# Fitting a minibinder to a HEPN domain surface

How can a small protein grip a surface that offers few polar handles? The site considered here, on a SAV-6107-like HEPN domain-containing protein from Streptomyces, is mostly helical and rich in alanine and leucine. All structures and binding outcomes below are computed predictions, not measurements.

Target sequence: MTDRIPRPRKAAPQSNTPNPQAGAGKPTVTPPGVTALIAALGDDGVRRLGRQRRTPGAAGALADLVWSTACEADYLHAHLYRHADHLRDWLDALTTHPPAKGILPPLGHVADQYAARLVQQMSQLTLVLKIYQATLGTPGS

Starting binder, 88 residues: SILKIFSNRASAKLIKIVITYFYSEGENGSEDGSEEDEKIVNIILKMFLKSLGISDPSAVEEVKKELKQVALSEDGKKILRYIFKLAQ

Here is the predicted structure of the unmutated complex.
């Protein structure tokens, strides 16, 4: 059962039960790709990366590769987070209500697939960032 | 071990950058911006060779010479294209 699960919109419901999802919905999901860019390059460095993407040749191609690798990581993370959130809701429902037969979706293996892809993507981002940072030190920033 | 390098899309795209540089150098005379691009290619090649266990400082220049000769030949272009496909 990998079909989309109808997700109830839970705006800050206070009178029923503290909804961890309503409270947790306030903390932001931290995008790991852009966070890694900022951590490695700083805000000014990320702006420089954006400018370098327009450069023809290897310089522009490398800058674009760094940026697109980070964006893909954020895409994978967003899907993992959404899927994990749905799984949490399903598990909470099971612990609070009688289990509905035939409704336990195989959501765990989908989360594992996104997590594996995200780990790979972050490893790739580390590689291309390392190369990009080396070019900043070599070509005379 | 070589398959580890080609096992992911980022590494394949890094190799594509190197191959594109040598094809461009051969076609255009490569004077515009080639010094900066050459330094980038050197760093990518250094990382690639290091991952194969090759730390010799002169190995990058040896590989560049071979790639320039390959890029000038038709059989070499076919080999580079095949290697690029394996990186997909």
């Amino acid at each position: 059962m990998t079909d989309r699960i109808p997700r109830p919109r839970k705006a800050a419901p206070q009178s029923n039960t503290p909804n961890p999802q309503a409270g947790a919905g306030k903390p932001t999901v931290t995008p790991p790709g852009v966070t890694a860019l900022i951590a490695a390059l700083g805000d000014d460095g990320v702006r420089r990366l954006g400018r370098q993407r327009r450069t023809p040749g290897a310089a522009g191609a490398l800058a674009d590769l760094v940026w697109s690798t980070a964006c893909e990581a954020d895409y994978l993370h967003a899907h993992l987070y959404r899927h994990a959130d749905h799984l949490r809701d399903w598990l909470d429902a099971l612990t609070t209500h009688p289990p509905a037969k035939g409704i336990l979706p195989p959501l765990g293996h989908v989360a594992d697939q996104y997590a594996a892809r995200l780990v790979q993507q972050m490893s790739q981002l580390t590689l291309v960032l390392k190369i990009y940072q080396a070019t900043l030190g070599t070509p005379g920033s | 071990s070589i398959l580890k390098i080609f096992s992911n899309r980022a590494s394949a795209k890094l190799i594509k950058i190197v191959i594109t540089y040598f094809y461009s150098e051969g076609e255009n005379g490569s004077e515009d911006g080639s010094e900066e691009d050459e330094k980038i290619v050197n760093i990518i090649l250094k990382m690639f060779l290091k991952s194969l266990g090759i730390s010799d400082p002169s190995a990058v220049e040896e590989v560049k010479k071979e790639l320039k000769q390959v890029a000038l030949s038709e059989d070499g272009k076919k080999i580079l294209r095949y290697i690029f496909k394996l990186a997909q």

Binder helix 1 lies against target A58, A61, L62, L65 and Q124, while helix 2 runs from target G57 across to K130, I131, A134 and T135. Each mutant is built on, and compared with, the best design so far, called the parent sequence. Residues belong to the binder unless assigned to the target.

## Helices 1 and 2

Q: Is S11M+K13M+D37Y predicted to outperform the parent sequence?

A: No, it underperforms by far. In the parent sequence, S11 grazes target L127, K13 rests on target L65, and D37 hydrogen-bonds to the backbone of target A58 and A59. The mutant has no reliable pose. Losing the aspartate's bonds may matter, but no edit is tested alone.

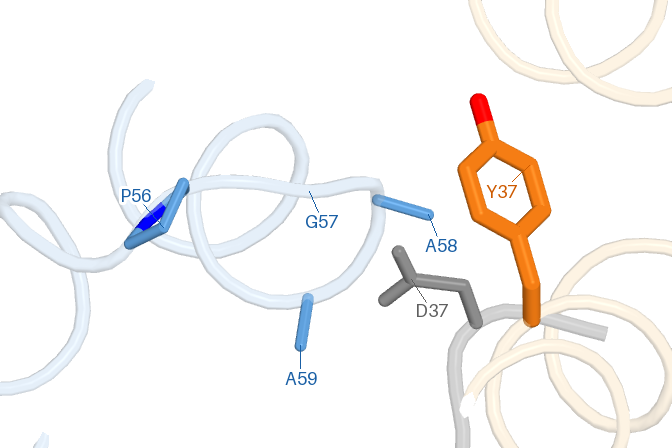
D37Y beside target P56, G57, A58 and A59, with the old side chain gray, the new one orange and target residues blue. Here and below, any dashes link polar atoms that lie close in one sampled model; the discussion ignores those that don't recur across predictions.

Q: How does M47I fare in the prediction?

A: It fares better and becomes the parent sequence. Both side chains reach from helix 2 to target K130 and I131. Elsewhere, I44 gains target I131 and Y21 gains target G57 and A58, while D37 loses its bond to target A59. The stiffer, branched isoleucine may seat the helix more snugly.

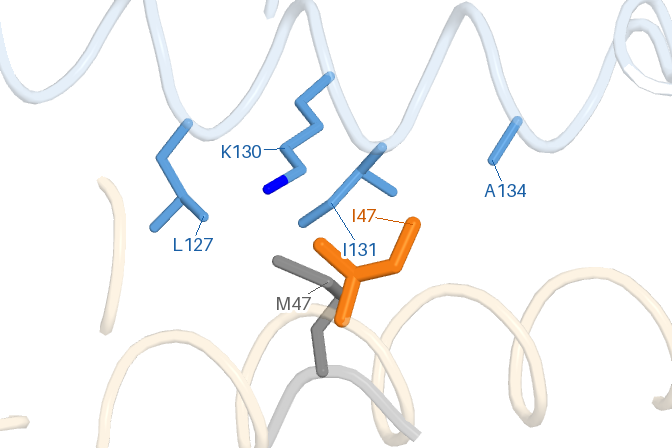
M47I with target L127, K130, I131 and A134.

Q: If N28T were built, would it be expected to beat the parent sequence?

A: Probably not; they would be even. Neither polar side chain at this helix 1 position touches the target steadily, so N28 stays.

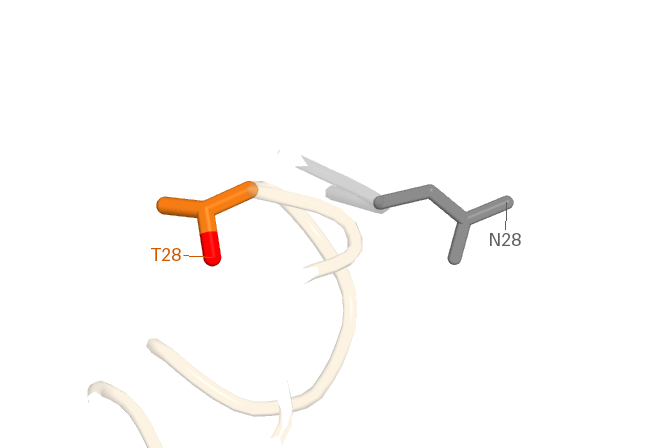
N28T, with the old binder laid onto the new pose and no target residue close enough to draw.

Q: Is it correct that I17E improves predicted binding?

A: No, it is far worse. I17, in helix 1, sits against target A58, A61 and L65, and with glutamate no dependable pose emerges. A carboxylate on that patch would likely shed water without finding a compensating partner.

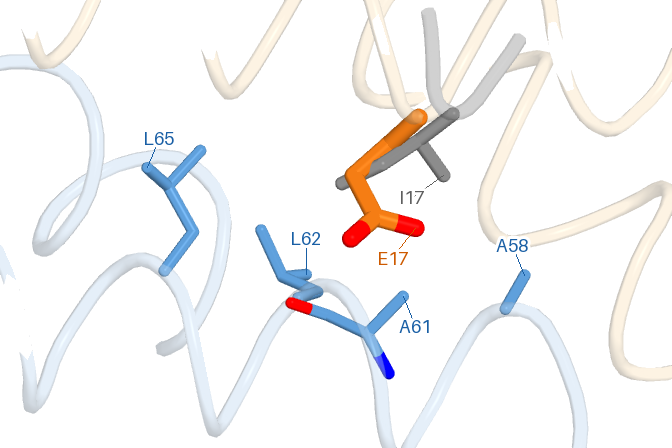
I17E laid onto the earlier design's pose, beside target A58, A61, L62 and L65.

## The outer surface and the Q124 edge

Q: How does E74M+R81E+F84D compare in the model?

A: It fares better, and all three edits join the parent sequence. Position 74 is in a loop and positions 81 and 84 are in helix 4, none in steady contact with the target before or after. Y21 loses target G57 and A58. The contacts do not explain the gain, and no single edit can claim it.

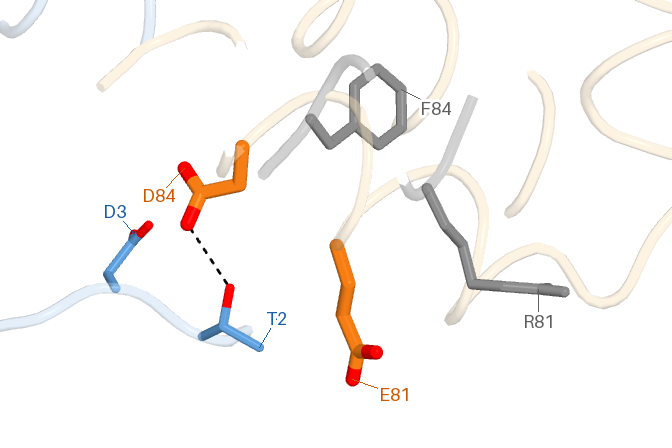
F84D and R81E with target T2 and D3.

Q: Would A10T be expected to beat the parent sequence?

A: Probably not; they would be level. A10, in helix 1, touches target Q124 and hydrogen-bonds to it through the backbone. Threonine keeps the touch and adds target L65 but lacks the bond, perhaps an even trade.

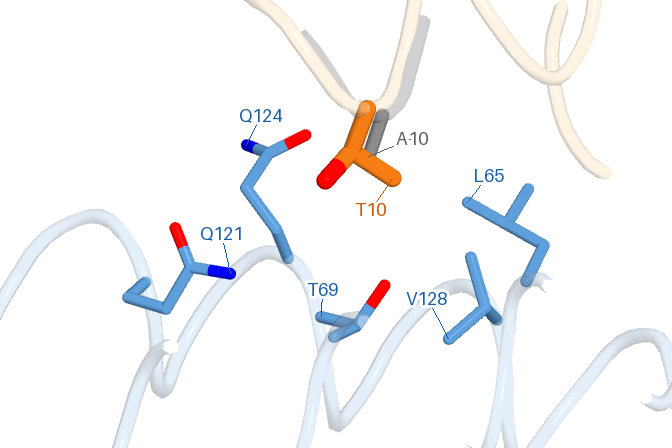
A10T with target L65, T69, Q121, Q124 and V128.

Q: Does D75T outperform the parent sequence in the prediction?

A: No, it is on par. This loop position has no lasting target contact with or without its charge, and D75 stays.

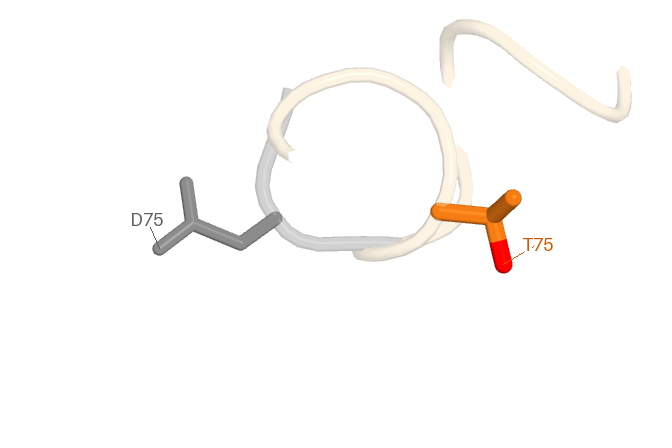
D75T, with the old binder laid onto the new pose and no target residue near enough to show.

Q: How is A10W predicted to fare?

A: About equally. Tryptophan spreads across target Q124, L127 and V128 but lacks alanine's backbone bond. S51 gains target L127 and D37 regains its bond to target A59, while N8 loses target Q124 and L14 loses target V128. This edge seems to accept bulk without rewarding it, and A10 stays.

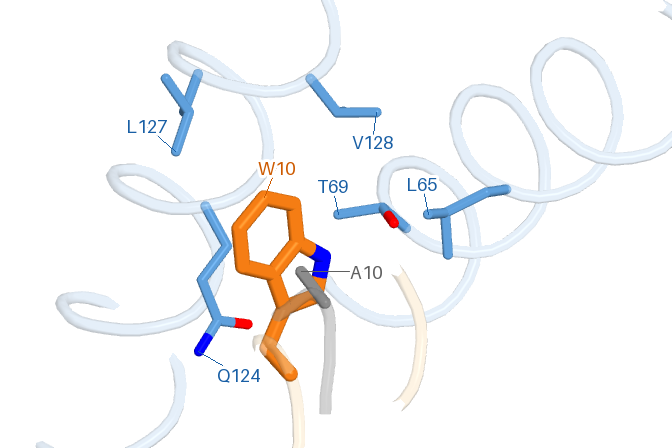
A10W with target L65, T69, Q124, L127 and V128.

## The faces over target I131 and A61

Q: Assuming I47W were built, would it be expected to bind better?

A: Probably not; it would fall short. The large ring keeps target I131 but trades target K130 for L127. Although L14 gains target L127 and D37 bonds to target A59, I44 loses target I131, N8 loses target Q124, and A10 loses its backbone bond. Tryptophan probably nudges both helices out of their fit.

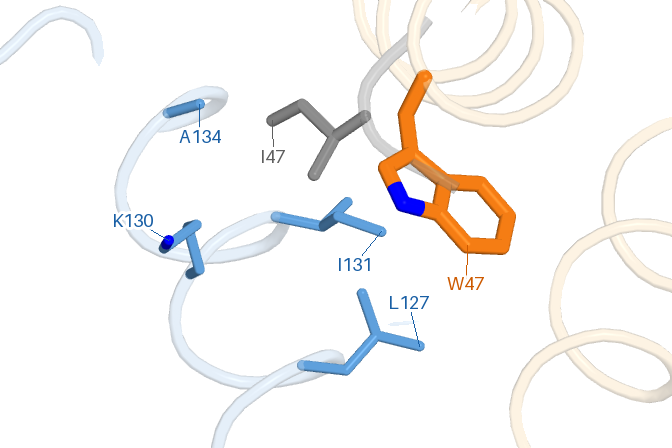
I47W with target L127, K130, I131 and A134.

Q: Is R9Q+I47T+S51N predicted to outperform the parent sequence?

A: No, it underperforms. In helix 1, R9 brushes target E72 and Q124, and glutamine brushes only the latter. T47 still meets target K130 and I131, while N51, in helix 2, and L14 settle against target L127. A hydroxyl beside target I131 may be costly, but the edits cannot be separated.

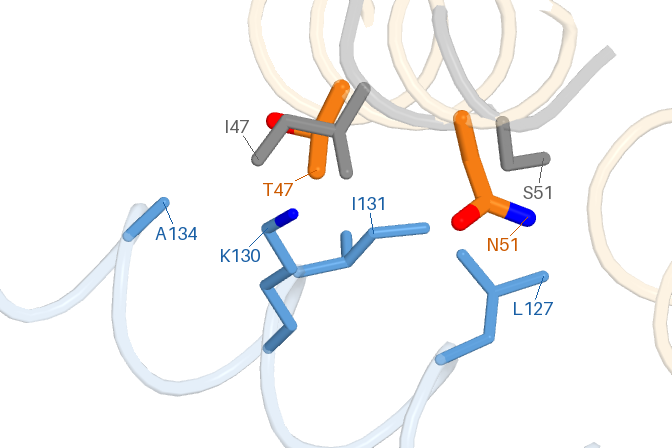
I47T and S51N with target L127, K130, I131 and A134.

Q: How does I17L fare in the model?

A: It fares worse. Leucine covers target A58, A61 and L62, just as isoleucine does in this parent sequence, but A10 loses its backbone bond to target Q124. These isomers differ in where they branch, so shape appears to matter as well as hydrophobicity.

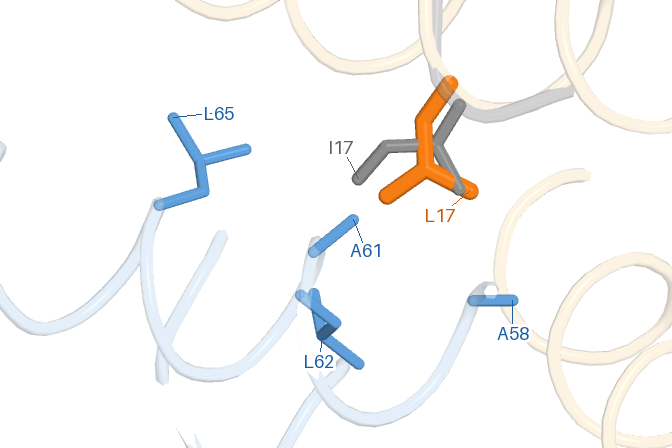
I17L with target A58, A61, L62 and L65.

Q: Would V41Y+S51T+E81F be expected to beat the parent sequence?

A: Probably not; it would fall far short. Tyrosine loses the faint touch that V41, in helix 2, makes with target A58. Position 51 still skims target L127, and position 81 has no steady contact. I17 shifts from target L62 to L65, and L14 gains target L127. These modest changes do not account for so large a drop.

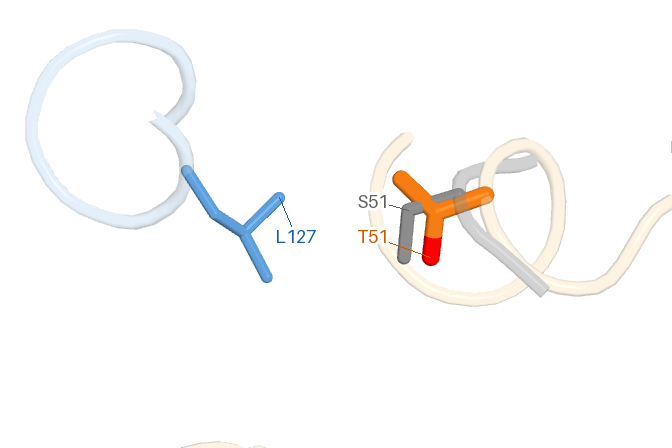
S51T with target L127.

Q: Is it correct that K16L+I43V+E81D improves predicted binding?

A: No, it is far worse. Position 16, in helix 1, and position 81 have no steady target contact either way. Valine keeps the hold of helix 2's I43 on target A134 and T135, and L14 gains target L127. The shorter side chain may cover that patch less well, but the cause is unresolved.

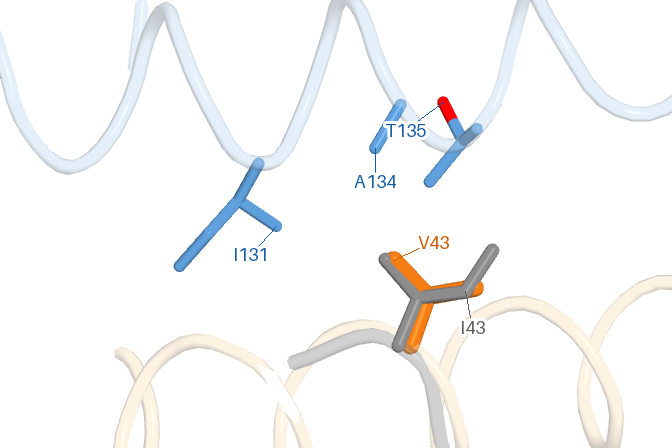
I43V with target I131, A134 and T135.

Q: How is I47V+S51A+E81D predicted to fare?

A: It fares worse. V47 retains target K130 and I131, A51 only grazes target L127 as serine does, and D81 has no steady contact. L14 gains target L127 and D37 bonds to target A59. Valine may underfill isoleucine's place, though E81D, shared with the previous mutant, could also contribute.

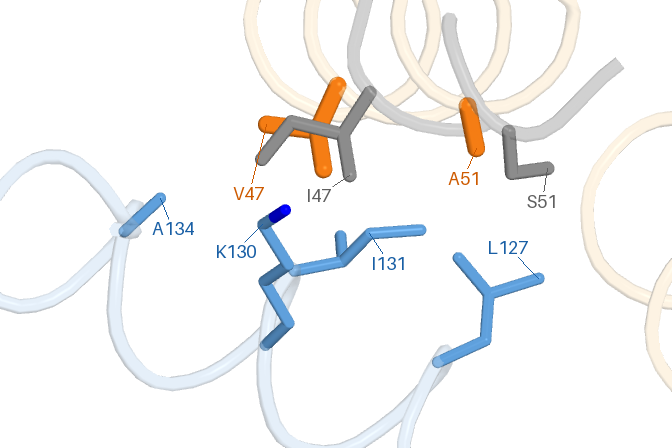
I47V and S51A with target L127, K130, I131 and A134.

## Helix 1 and the outlying helix 3

Q: If R9K were built, would it be expected to beat the parent sequence?

A: Probably not; they would be even. Lysine keeps the positive charge and the light touch on target Q124 but loses target E72, while D37 bonds to target A59. Arginine's glancing contact seems to count for little, and R9 stays.

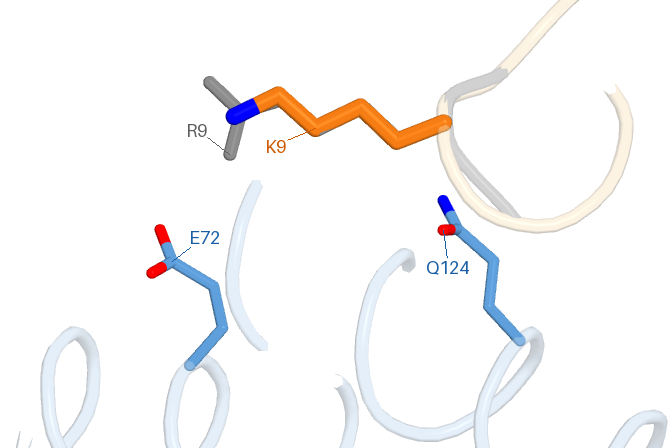
R9K with target E72 and Q124.

Q: Is L67A predicted to outperform the parent sequence?

A: Yes, it does, and it becomes the parent sequence. Neither leucine nor alanine at this helix 3 position steadily touches the target. The smaller side chain might change how the binder's own helices pack, but the contacts offer no explanation.

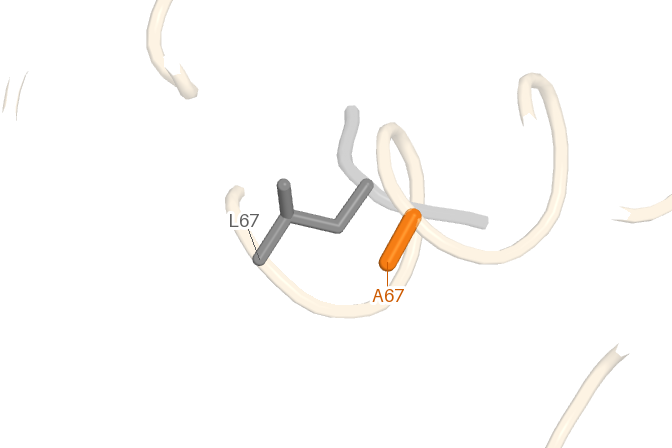
L67A, with no target residue close enough to draw.

Q: How does I17M fare in the prediction?

A: It fares worse. Methionine keeps target A61 and L62 but trades target A58 for L65, and L14 loses target V128. Like the leucine result, this suggests that the patch suits isoleucine's branch close to the backbone.

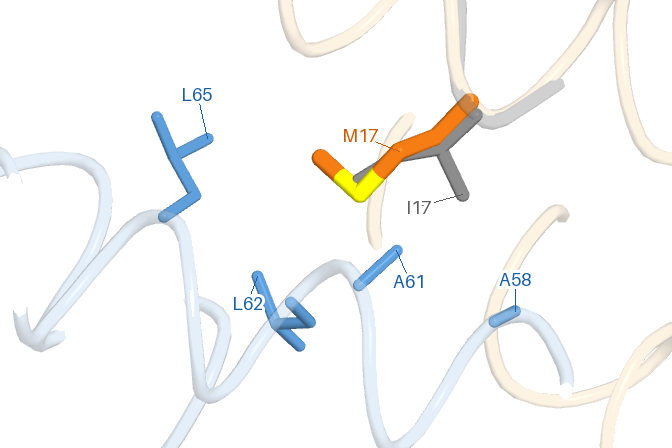
I17M with target A58, A61, L62 and L65.

## What this target wants

The best design carries M47I+L67A+E74M+R81E+F84D. It has a confidently modelled interface and is predicted to bind far better than the start.

Final sequence: SILKIFSNRASAKLIKIVITYFYSEGENGSEDGSEEDEKIVNIILKIFLKSLGISDPSAVEEVKKEAKQVALSMDGKKILEYIDKLAQ

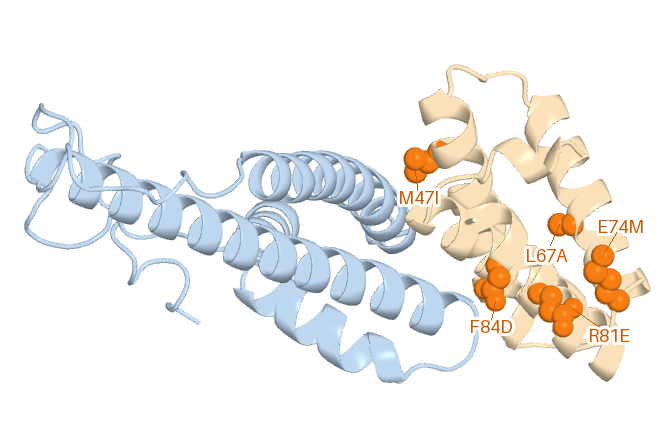
The final complex, with the target pale blue, the binder pale orange and side chains that differ from the start as orange spheres.

The predictions favor a closely fitted hydrophobic face. Isoleucine is the best residue tried at position 17, over target A58, A61 and L62, and at position 47, over target K130 and I131. Around them, L14 covers target L65, V128 and I131, while I40, I43, I44 and F48 line target A58, A59, L127, I131, A134 and T135.

At the edges, D37 hydrogen-bonds to the backbone of target A58, A10 bonds to target Q124 with N8 alongside, and K13 rests on target L65. Position 10 tolerates larger side chains without predicted gain. Edits away from the interface can also help, for reasons the contacts leave open.

The predictions disfavor glutamate at position 17 most clearly, along with leucine or methionine there and tryptophan at position 47. Smaller residues at positions 43 and 47, and tyrosine at position 37, also warrant caution, though they appear only alongside other edits.